Antibody variants against an Hpt domain-containing protein

The target was an Hpt domain-containing protein from Alphaproteobacteria.

Target sequence: MAESTWDEKVVLDRGHLNGYTGGDRELAKQVLEIFADNAPGYLDVLSAADCDNWRSAAHKLKGAARGIGAWRLARAAERAELMGVAGLGDPKREAVLSELQVRLEELLVEIKS

Starting antibody Fv, with its heavy (HC) and light (LC) chains each numbered sequentially: VH: QVQLQESGPGLVKPSETLSLTCTVSGFPIFLRSWHWVRQAPGKGLEWLGVITRSEKAYYNTPFTSRLTISVDTSKNQFSLKLSSVTAADTAVYYCARELLRALDHWGQGTLVTVSS VL: EIVLTQSPDFQSVTPKEKVTITCRASQSVGAWFHWYQQKPDQSPKLLIKHANTLQSGIPSRFSGSGSGTDFTLTINSLEAEDAATYYCQQAYNPLSTFGQGTKLEIK

Structure prediction before any mutation:
Amino acid sequence: MAESTWDEKVVLDRGHLNGYTGGDRELAKQVLEIFADNAPGYLDVLSAADCDNWRSAAHKLKGAARGIGAWRLARAAERAELMGVAGLGDPKREAVLSELQVRLEELLVEIKS
Amino acid sequence: QVQLQESGPGLVKPSETLSLTCTVSGFPIFLRSWHWVRQAPGKGLEWLGVITRSEKAYYNTPFTSRLTISVDTSKNQFSLKLSSVTAADTAVYYCARELLRALDHWGQGTLVTVSS
Amino acid sequence: EIVLTQSPDFQSVTPKEKVTITCRASQSVGAWFHWYQQKPDQSPKLLIKHANTLQSGIPSRFSGSGSGTDFTLTINSLEAEDAATYYCQQAYNPLSTFGQGTKLEIK
């Protein structure tokens, strides 16, 4: 699988979000608040996922981030998904989860601003 | 660097309410979940509760009727109130930050003595 | 409530020796299992997260293993500074618990 062409440096593409919400600022605010409320739980599920559930948990986080134009987080979630099955205690797993946590926190700060 | 500091009265009378505040520096409080843990003199760690990012609190079962944890995002603080205290509530009280369900940073702790 | 039972409660150990501390959960907690070190008059410090992952800044002589219900903290080649009380913690659900603690002293 090839990586997406998303610009990984972009924490939140407000132009993308504006396009999806048709310029409705209140709807965009609601979409962002729904994301902020749910995304930490998606990461918790991923961090506890076994081999059978890792890919689908990563995909869910990727989809949520992609939907709001959070390309930086979406790229990290895509890498988690493409990594595939990861056993508990695998060093690659912890590195991926750590990166996801950092990028999610950057995004949550951006959403709050 | 993140710092957590517990504050509040060191002496509380029996039957009154123990009230503590944890002040968080160098890290926005809304980004994580935050815990209270206590330790009676010479005893082990006892988990009290957590307040999540969504401001929902979960309490250790023996404390559900007496314990309230709240957060004030504007002050970057979260608080503990424990009502109807007895000598058994004498302990060092710690606040702690959560990282993927582990407690990665702890305050220095504050001793609260329940005595007449 | 998920009860964590540590063993031993106390151990006196010679420097350079290998130390093993166990913790058993009353039900499966998966990998939501952590180890803490507390030195006298200090706050607890996270050592091992998710059963076997060293926290940043922790010496490599510490390691963790196990999953489900049975967990082990190992200290290879104990040093004098490792004299402390060690606690296990489960965080399987929002209602966390700690083990009763294991005190290590250095001979």

All structures and binding effects described here were computed, and would need to be confirmed by experiment.

Round 1. The replacements HC S33→N, LC W32→M and LC F33→L were together predicted to be beneficial. LC M32 packed against target A48, as the tryptophan had, HC N33 gained a marginal contact with target D44, and LC position 33 stayed off the interface. Elsewhere, HC R53 exchanged a backbone hydrogen bond to target A36 for a salt bridge with target D44, and HC L100 reached target L97. The benefit may therefore have been indirect. All three replacements were carried forward in the current lead.

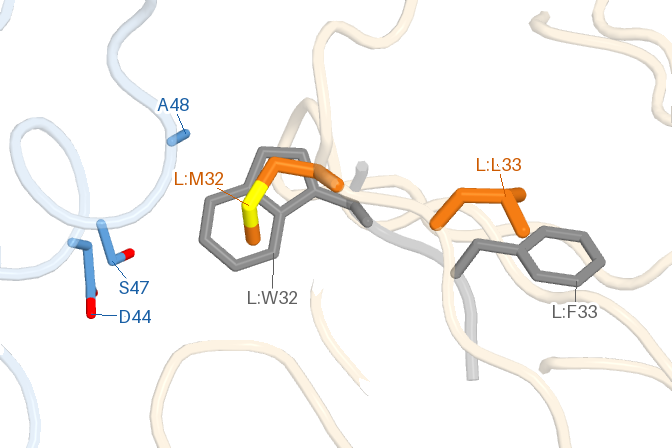
LC W32→M and LC F33→L near target D44, S47 and A48, with old side chains in gray, new ones in orange and target residues in blue. Throughout, dashed lines are the polar contacts of just the one model drawn; the description keeps to bonds found in a majority of the models.

Round 2. A variant with HC L31→F, HC R101→N and LC T53→P was predicted to bind far worse than the current lead. HC L31 had rested on target E105, L108 and V109, HC R101 had hydrogen-bonded to the backbone of target D44, and LC T53 had touched target E94. The variant could not be placed reliably on the target, so its contacts were unknown, and it was dropped.

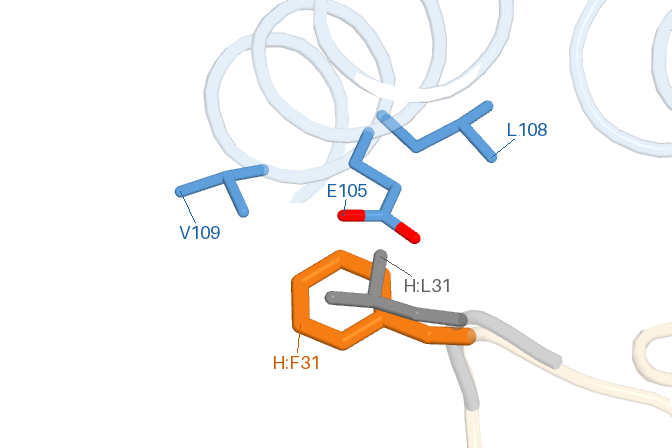
HC L31→F beside target E105, L108 and V109.

Round 3. Combining LC M32→Y, LC A51→I and LC Y92→L was expected to enhance affinity greatly. LC Y32 kept the packing on target A48 and added a hydrogen bond to the backbone of target D44, plausibly because tyrosine offers a donor that methionine lacks. LC I51 brushed target L88, while LC position 92 still made no lasting contact. The antibody also shifted: HC R101 took over the salt bridge to target D44 from HC R53, which moved from target P40 to L108, and HC L100 met target S47. No single replacement could be credited, and the whole set entered the current lead.

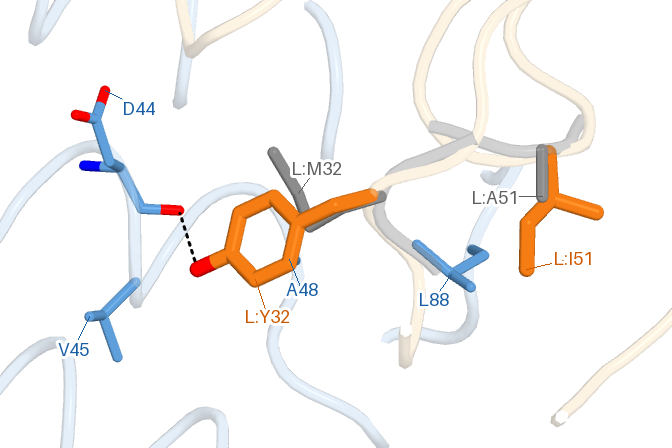
LC M32→Y and LC A51→I near target D44, V45, A48 and L88, with the old binder laid onto the new pose.

Round 4. HC L100→H, LC Y32→W and LC N52→A were predicted to be neutral as a group. HC H100 retained the packing on target L43 and S47 and added a hydrogen bond to target D44, while LC H50 gained one to the backbone of target S47. In exchange, LC W32 and LC A52 lacked their predecessors' backbone hydrogen bonds, and HC R101 lost its salt bridge. Gains and losses may have cancelled, and the current lead stood.

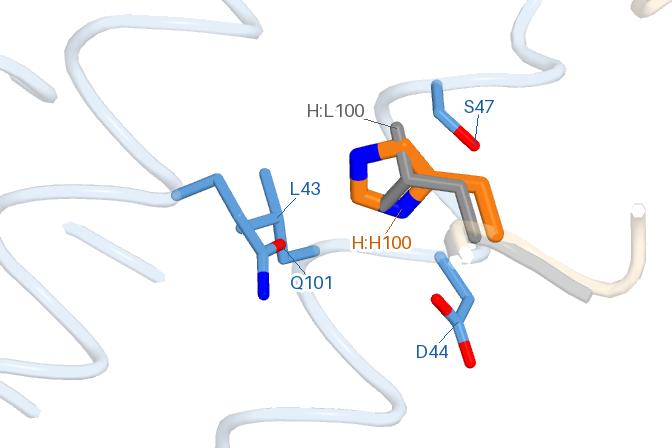
HC L100→H among target L43, D44, S47 and Q101.

Round 5. The set HC F30→W, HC R53→A and LC N52→Y was disfavored by the calculation. The larger HC W30 reached target L108 as well as V109 and K112, but HC A53 gave up the arginine's contact with that same leucine. LC Y52 still lay against target L88, without the hydrogen bonds to the backbone of target L88 and G89. The extra aromatic surface apparently did not compensate, and nothing was kept.

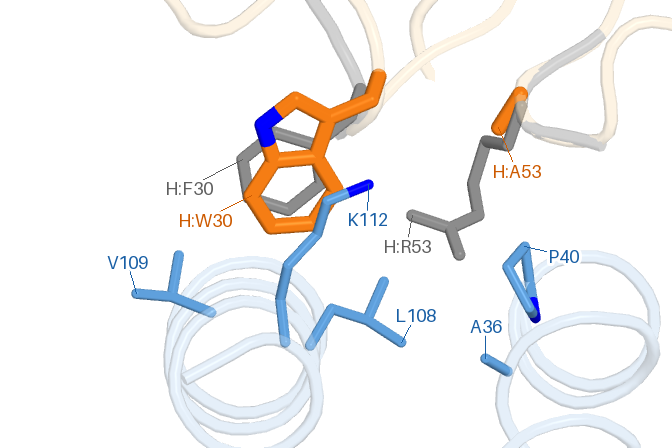
HC F30→W and HC R53→A with target A36, P40, L108, V109 and K112.

Round 6. Introducing HC S54→T, LC G30→E and LC Y32→W was expected to hurt. HC position 54 still only grazed target D37, and LC position 30 remained out of contact. LC W32 packed on target D44 and A48 without the tyrosine's hydrogen bond, and LC N52 lost its bond to target L88. Since the same tryptophan had appeared in a neutral set in round 4, it could not be blamed alone. The current lead was retained.

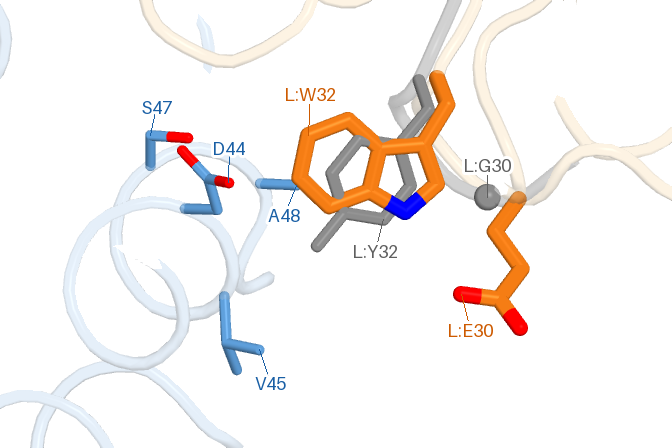
LC Y32→W and LC G30→E near target D44, V45, S47 and A48.

Round 7. HC R53→Y, HC L99→R and LC H50→F were predicted to be strongly deleterious. In the current lead, HC R53 touched target L108, HC L99 touched target Q101, and LC H50 hydrogen-bonded to target S47. A phenylalanine side chain could not have made that bond, but no dependable model of the complex emerged to show what mattered. The variant was set aside.

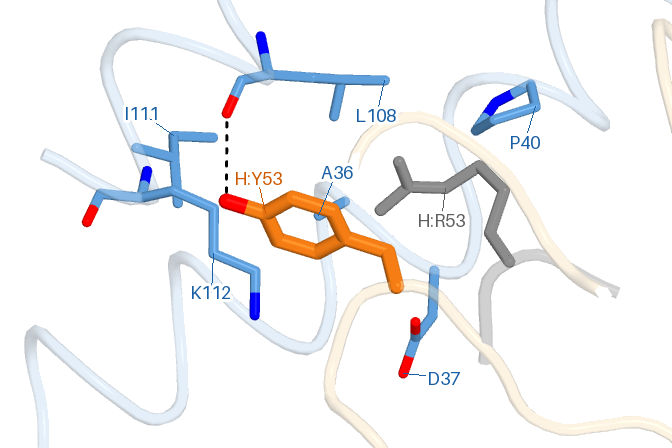
HC R53→Y with target A36, D37, P40 and L108.

Round 8. With HC L100→I, LC I51→E and LC N52→I, the antibody was predicted to bind much worse. HC I100 held target S47 but lost L43, perhaps because isoleucine branches closer to the backbone. LC E51 no longer touched the hydrophobic target L88, and LC I52 met target G89 without hydrogen bonding. The salt bridge from LC K49 to target E94 and the bond from LC H50 to target S47 also disappeared. These replacements were discarded.

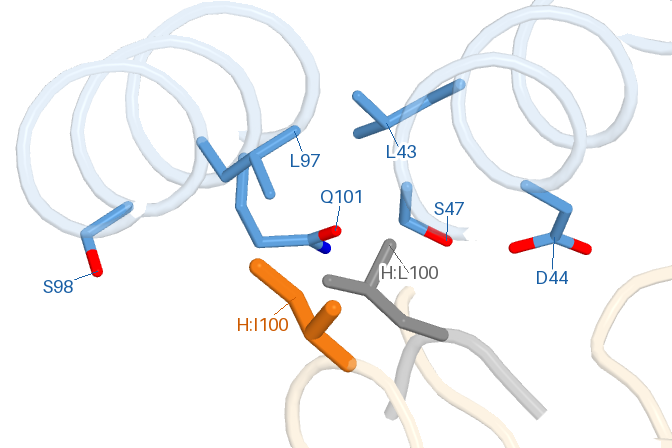
HC L100→I among target L43, S47, L97 and Q101.

Round 9. HC R32→Y, HC R53→P and HC R101→G were expected to reduce affinity sharply. They removed the arginines that paired with target E105 (HC R32), packed on target L108 (HC R53) and paired with target D44 (HC R101). Losing positive charge opposite acidic residues was a plausible cause, although the variant's binding geometry remained uncertain. The current lead was unchanged.

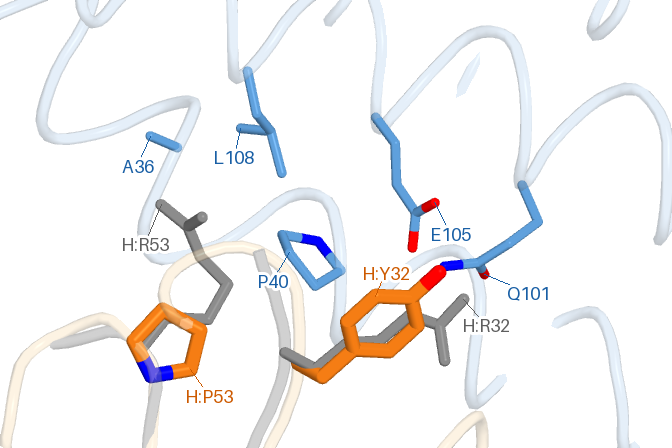
HC R53→P and HC R32→Y near target P40, Q101, E105 and L108, with the variant laid onto the earlier design's pose.

Round 10. The combination of HC R53→Y, LC A31→P and LC T53→Y was heavily disfavored by the calculation. HC Y53 sat on target P40 instead of L108, LC P31 kept target L88 but lost A48, and LC Y53 stayed on target E94. Although LC Y32 and LC H50 found new hydrogen bonds, HC L100 came away from target L43 and S47, which may have cost more. The set was not adopted.

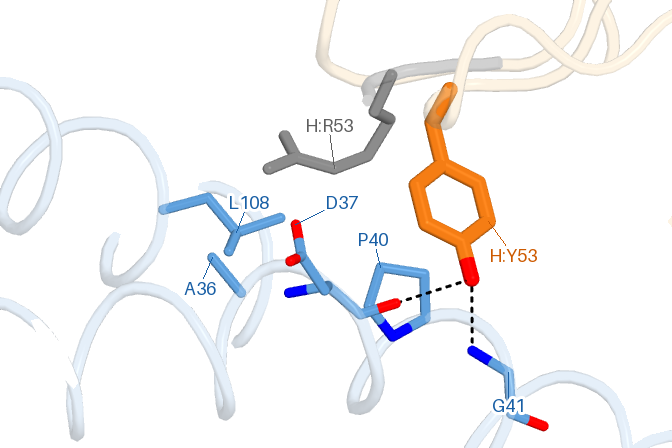
HC R53→Y beside target A36, D37, P40, G41 and L108.

Round 11. HC F27→Y, HC R53→K and LC Y32→F were expected to hurt considerably. HC Y27 gained a hydrogen bond to target E105, and HC K53 left target L108 for P40 and the backbone of A36. LC F32, lacking the hydroxyl, lost the bond to the backbone of target D44, and LC H50 lost its bond to target S47 and its packing on A48. New hydrogen bonds seemingly did not offset these losses, and the current lead stayed.

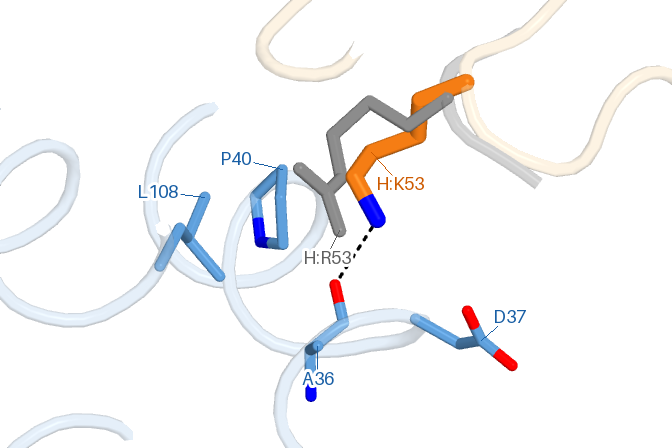
HC R53→K near target A36, D37, P40 and L108.

Round 12. A design carrying HC R32→V, HC L99→S and LC H50→M was predicted to bind far worse. Valine could not reproduce the salt bridge to target E105, serine offered less surface for target Q101, and methionine was poorly suited to hydrogen bonding with target S47. These were chemical inferences only, because the modelled complex was unreliable. The design went no further.

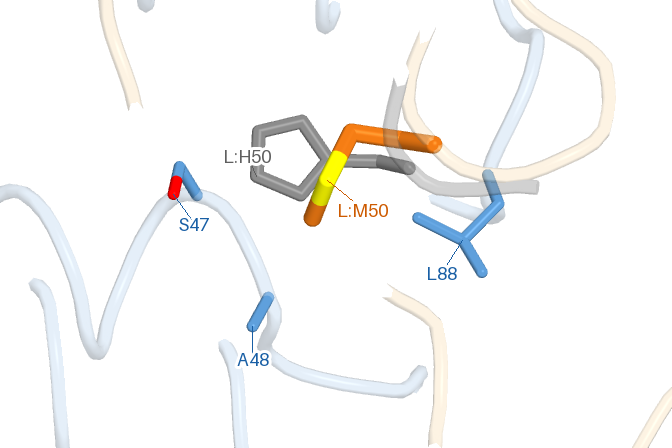
LC H50→M with target S47, A48 and L88.

Round 13. Together, HC R32→L, LC Y32→W and LC T53→V were predicted to be highly deleterious. The replaced residues had engaged target E105, D44 with A48, and E94, respectively. As in rounds 9 and 12, removing the charge of HC R32 coincided with the lack of a credible bound structure, which suggested a role for its salt bridge without isolating it. The current lead remained.

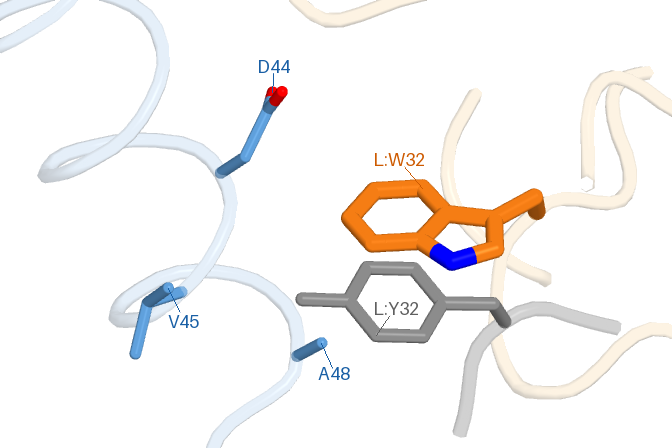
LC Y32→W beside target D44, V45 and A48.

Round 14. HC R32→A, HC L99→R and HC L100→H were expected to reduce affinity greatly. HC A32 lost contact with the target, while HC R99 took up the salt bridge to target E105 and stayed against Q101. HC H100 preserved the leucine's packing and hydrogen-bonded to target Q101. However, LC Y32 lost its bond to target D44, and LC A31 left target A48. Supplying the charge from another position was apparently insufficient, and the variant was rejected.

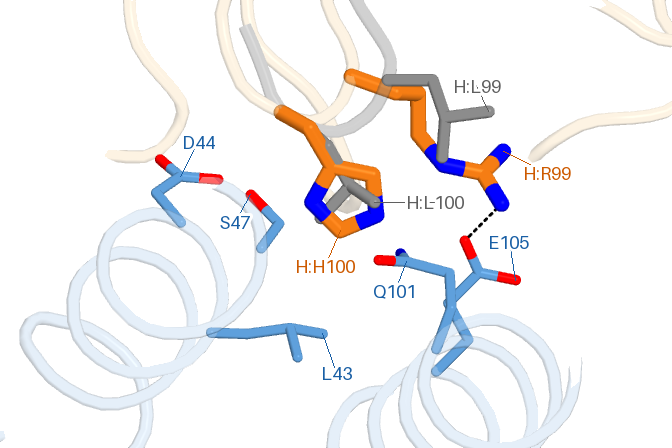
HC L100→H and HC L99→R with target L43, D44, S47, Q101 and E105.

Round 15. The replacements HC F30→L, HC L31→R and HC E98→D were strongly disfavored by the calculation. HC F30 and HC L31 had covered the patch around target L108 and V109, where a smaller side chain and a charged one might fit poorly. HC E98 had sat near the like-charged target D44, and aspartate preserved that negative charge. With no trustworthy structure, the cause stayed unresolved, and the current lead was kept.

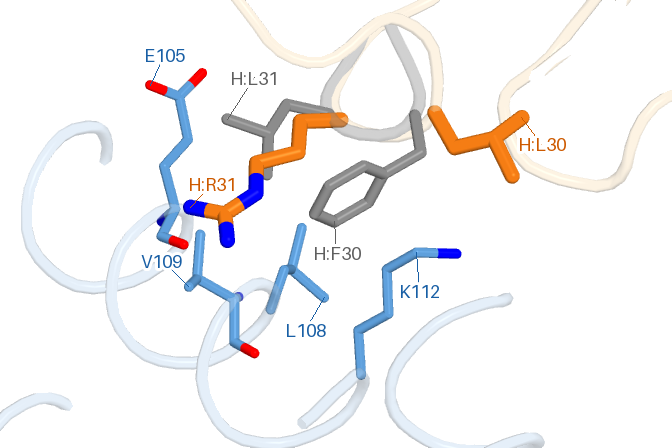
HC L31→R and HC F30→L near target E105, L108, V109 and K112, with the variant laid onto the earlier design's pose.

Round 16. After HC R32→K, HC S54→F and LC I51→R, the antibody was predicted to bind much worse. HC K32 maintained the salt bridge to target E105, HC F54 packed more fully on target D37, and LC R51 still skimmed target L88, so the local contacts did not explain the result. Elsewhere, HC R53 lost target L108, LC A31 lost target A48, and LC Y32 lost its backbone hydrogen bond. Nothing was carried forward.

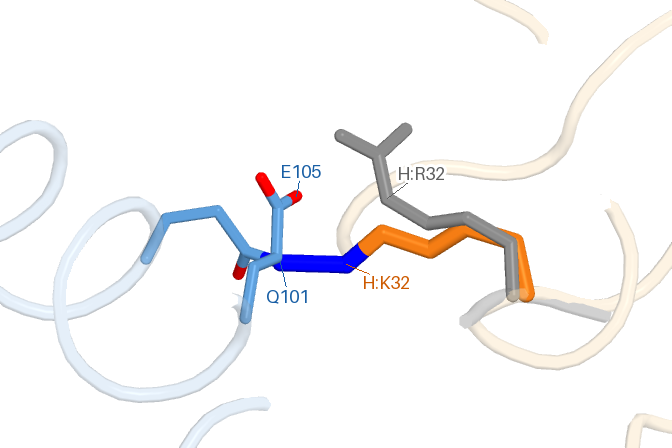
HC R32→K beside target Q101 and E105.

Round 17. HC L100→F, LC N52→A and LC T53→V were expected to leave affinity about the same. HC F100 extended the packing on target L43 and S47 to L97 and Q101, and LC V53 touched target L88 as well as E94. LC A52 lost all of the asparagine's contacts. Broader packing may have balanced the missing hydrogen bonds, and the current lead held.

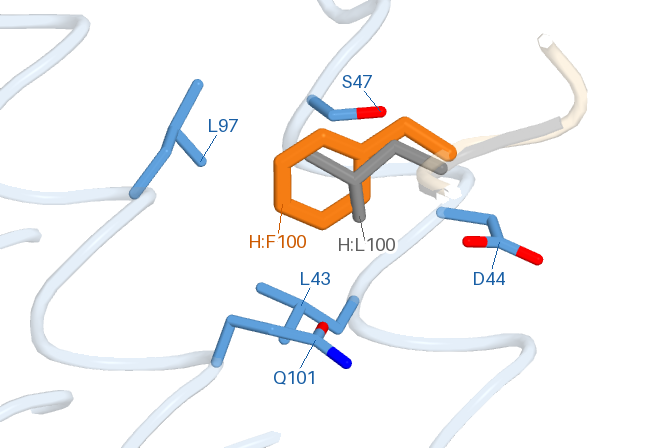
HC L100→F among target L43, D44, S47, L97 and Q101.

The best design overall came from round 3 and was predicted to bind far better than the start. It differed from the start by HC S33→N, LC W32→Y, LC F33→L, LC A51→I and LC Y92→L.

Final sequence: VH: QVQLQESGPGLVKPSETLSLTCTVSGFPIFLRNWHWVRQAPGKGLEWLGVITRSEKAYYNTPFTSRLTISVDTSKNQFSLKLSSVTAADTAVYYCARELLRALDHWGQGTLVTVSS VL: EIVLTQSPDFQSVTPKEKVTITCRASQSVGAYLHWYQQKPDQSPKLLIKHINTLQSGIPSRFSGSGSGTDFTLTINSLEAEDAATYYCQQALNPLSTFGQGTKLEIK

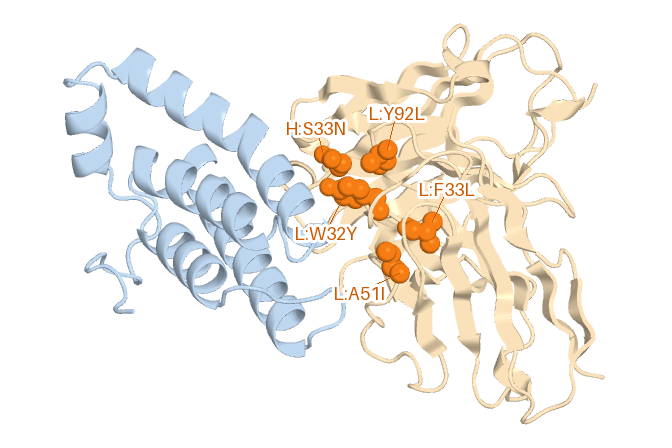
The whole final complex, with the target in pale blue, the binder in pale orange and the side chains that differed from the start as orange spheres.

Against this target, the predictions favored positive charges facing the acidic residues: HC R32 at target E105, HC R101 at target D44 and LC K49 at target E94. They also favored hydrophobic side chains along the target helices, with HC F30 and HC L31 covering target L108, V109 and K112, HC L99 on target Q101, and HC L100 on target L43 and S47. HC R53 added packing on target L108.

On the light chain, the preferred pattern was a small LC A31 against target A48 and L88, together with side chains that both packed and hydrogen-bonded: LC Y32 to the backbone of target D44, LC H50 to target S47, and LC N52 to the backbone of target L88 and G89. Alanine at LC position 52 was tolerated in sets that included histidine or phenylalanine at HC position 100.

The calculations argued against replacing HC L31, HC R32, HC R53, HC L99, HC R101 or LC H50, since every set that did so was disfavored, even where lysine stood in for arginine. The same held for sets with a charge at LC position 51 or a bulky residue at LC position 52. Because replacements always came in groups, these preferences remained inferences about the individual positions.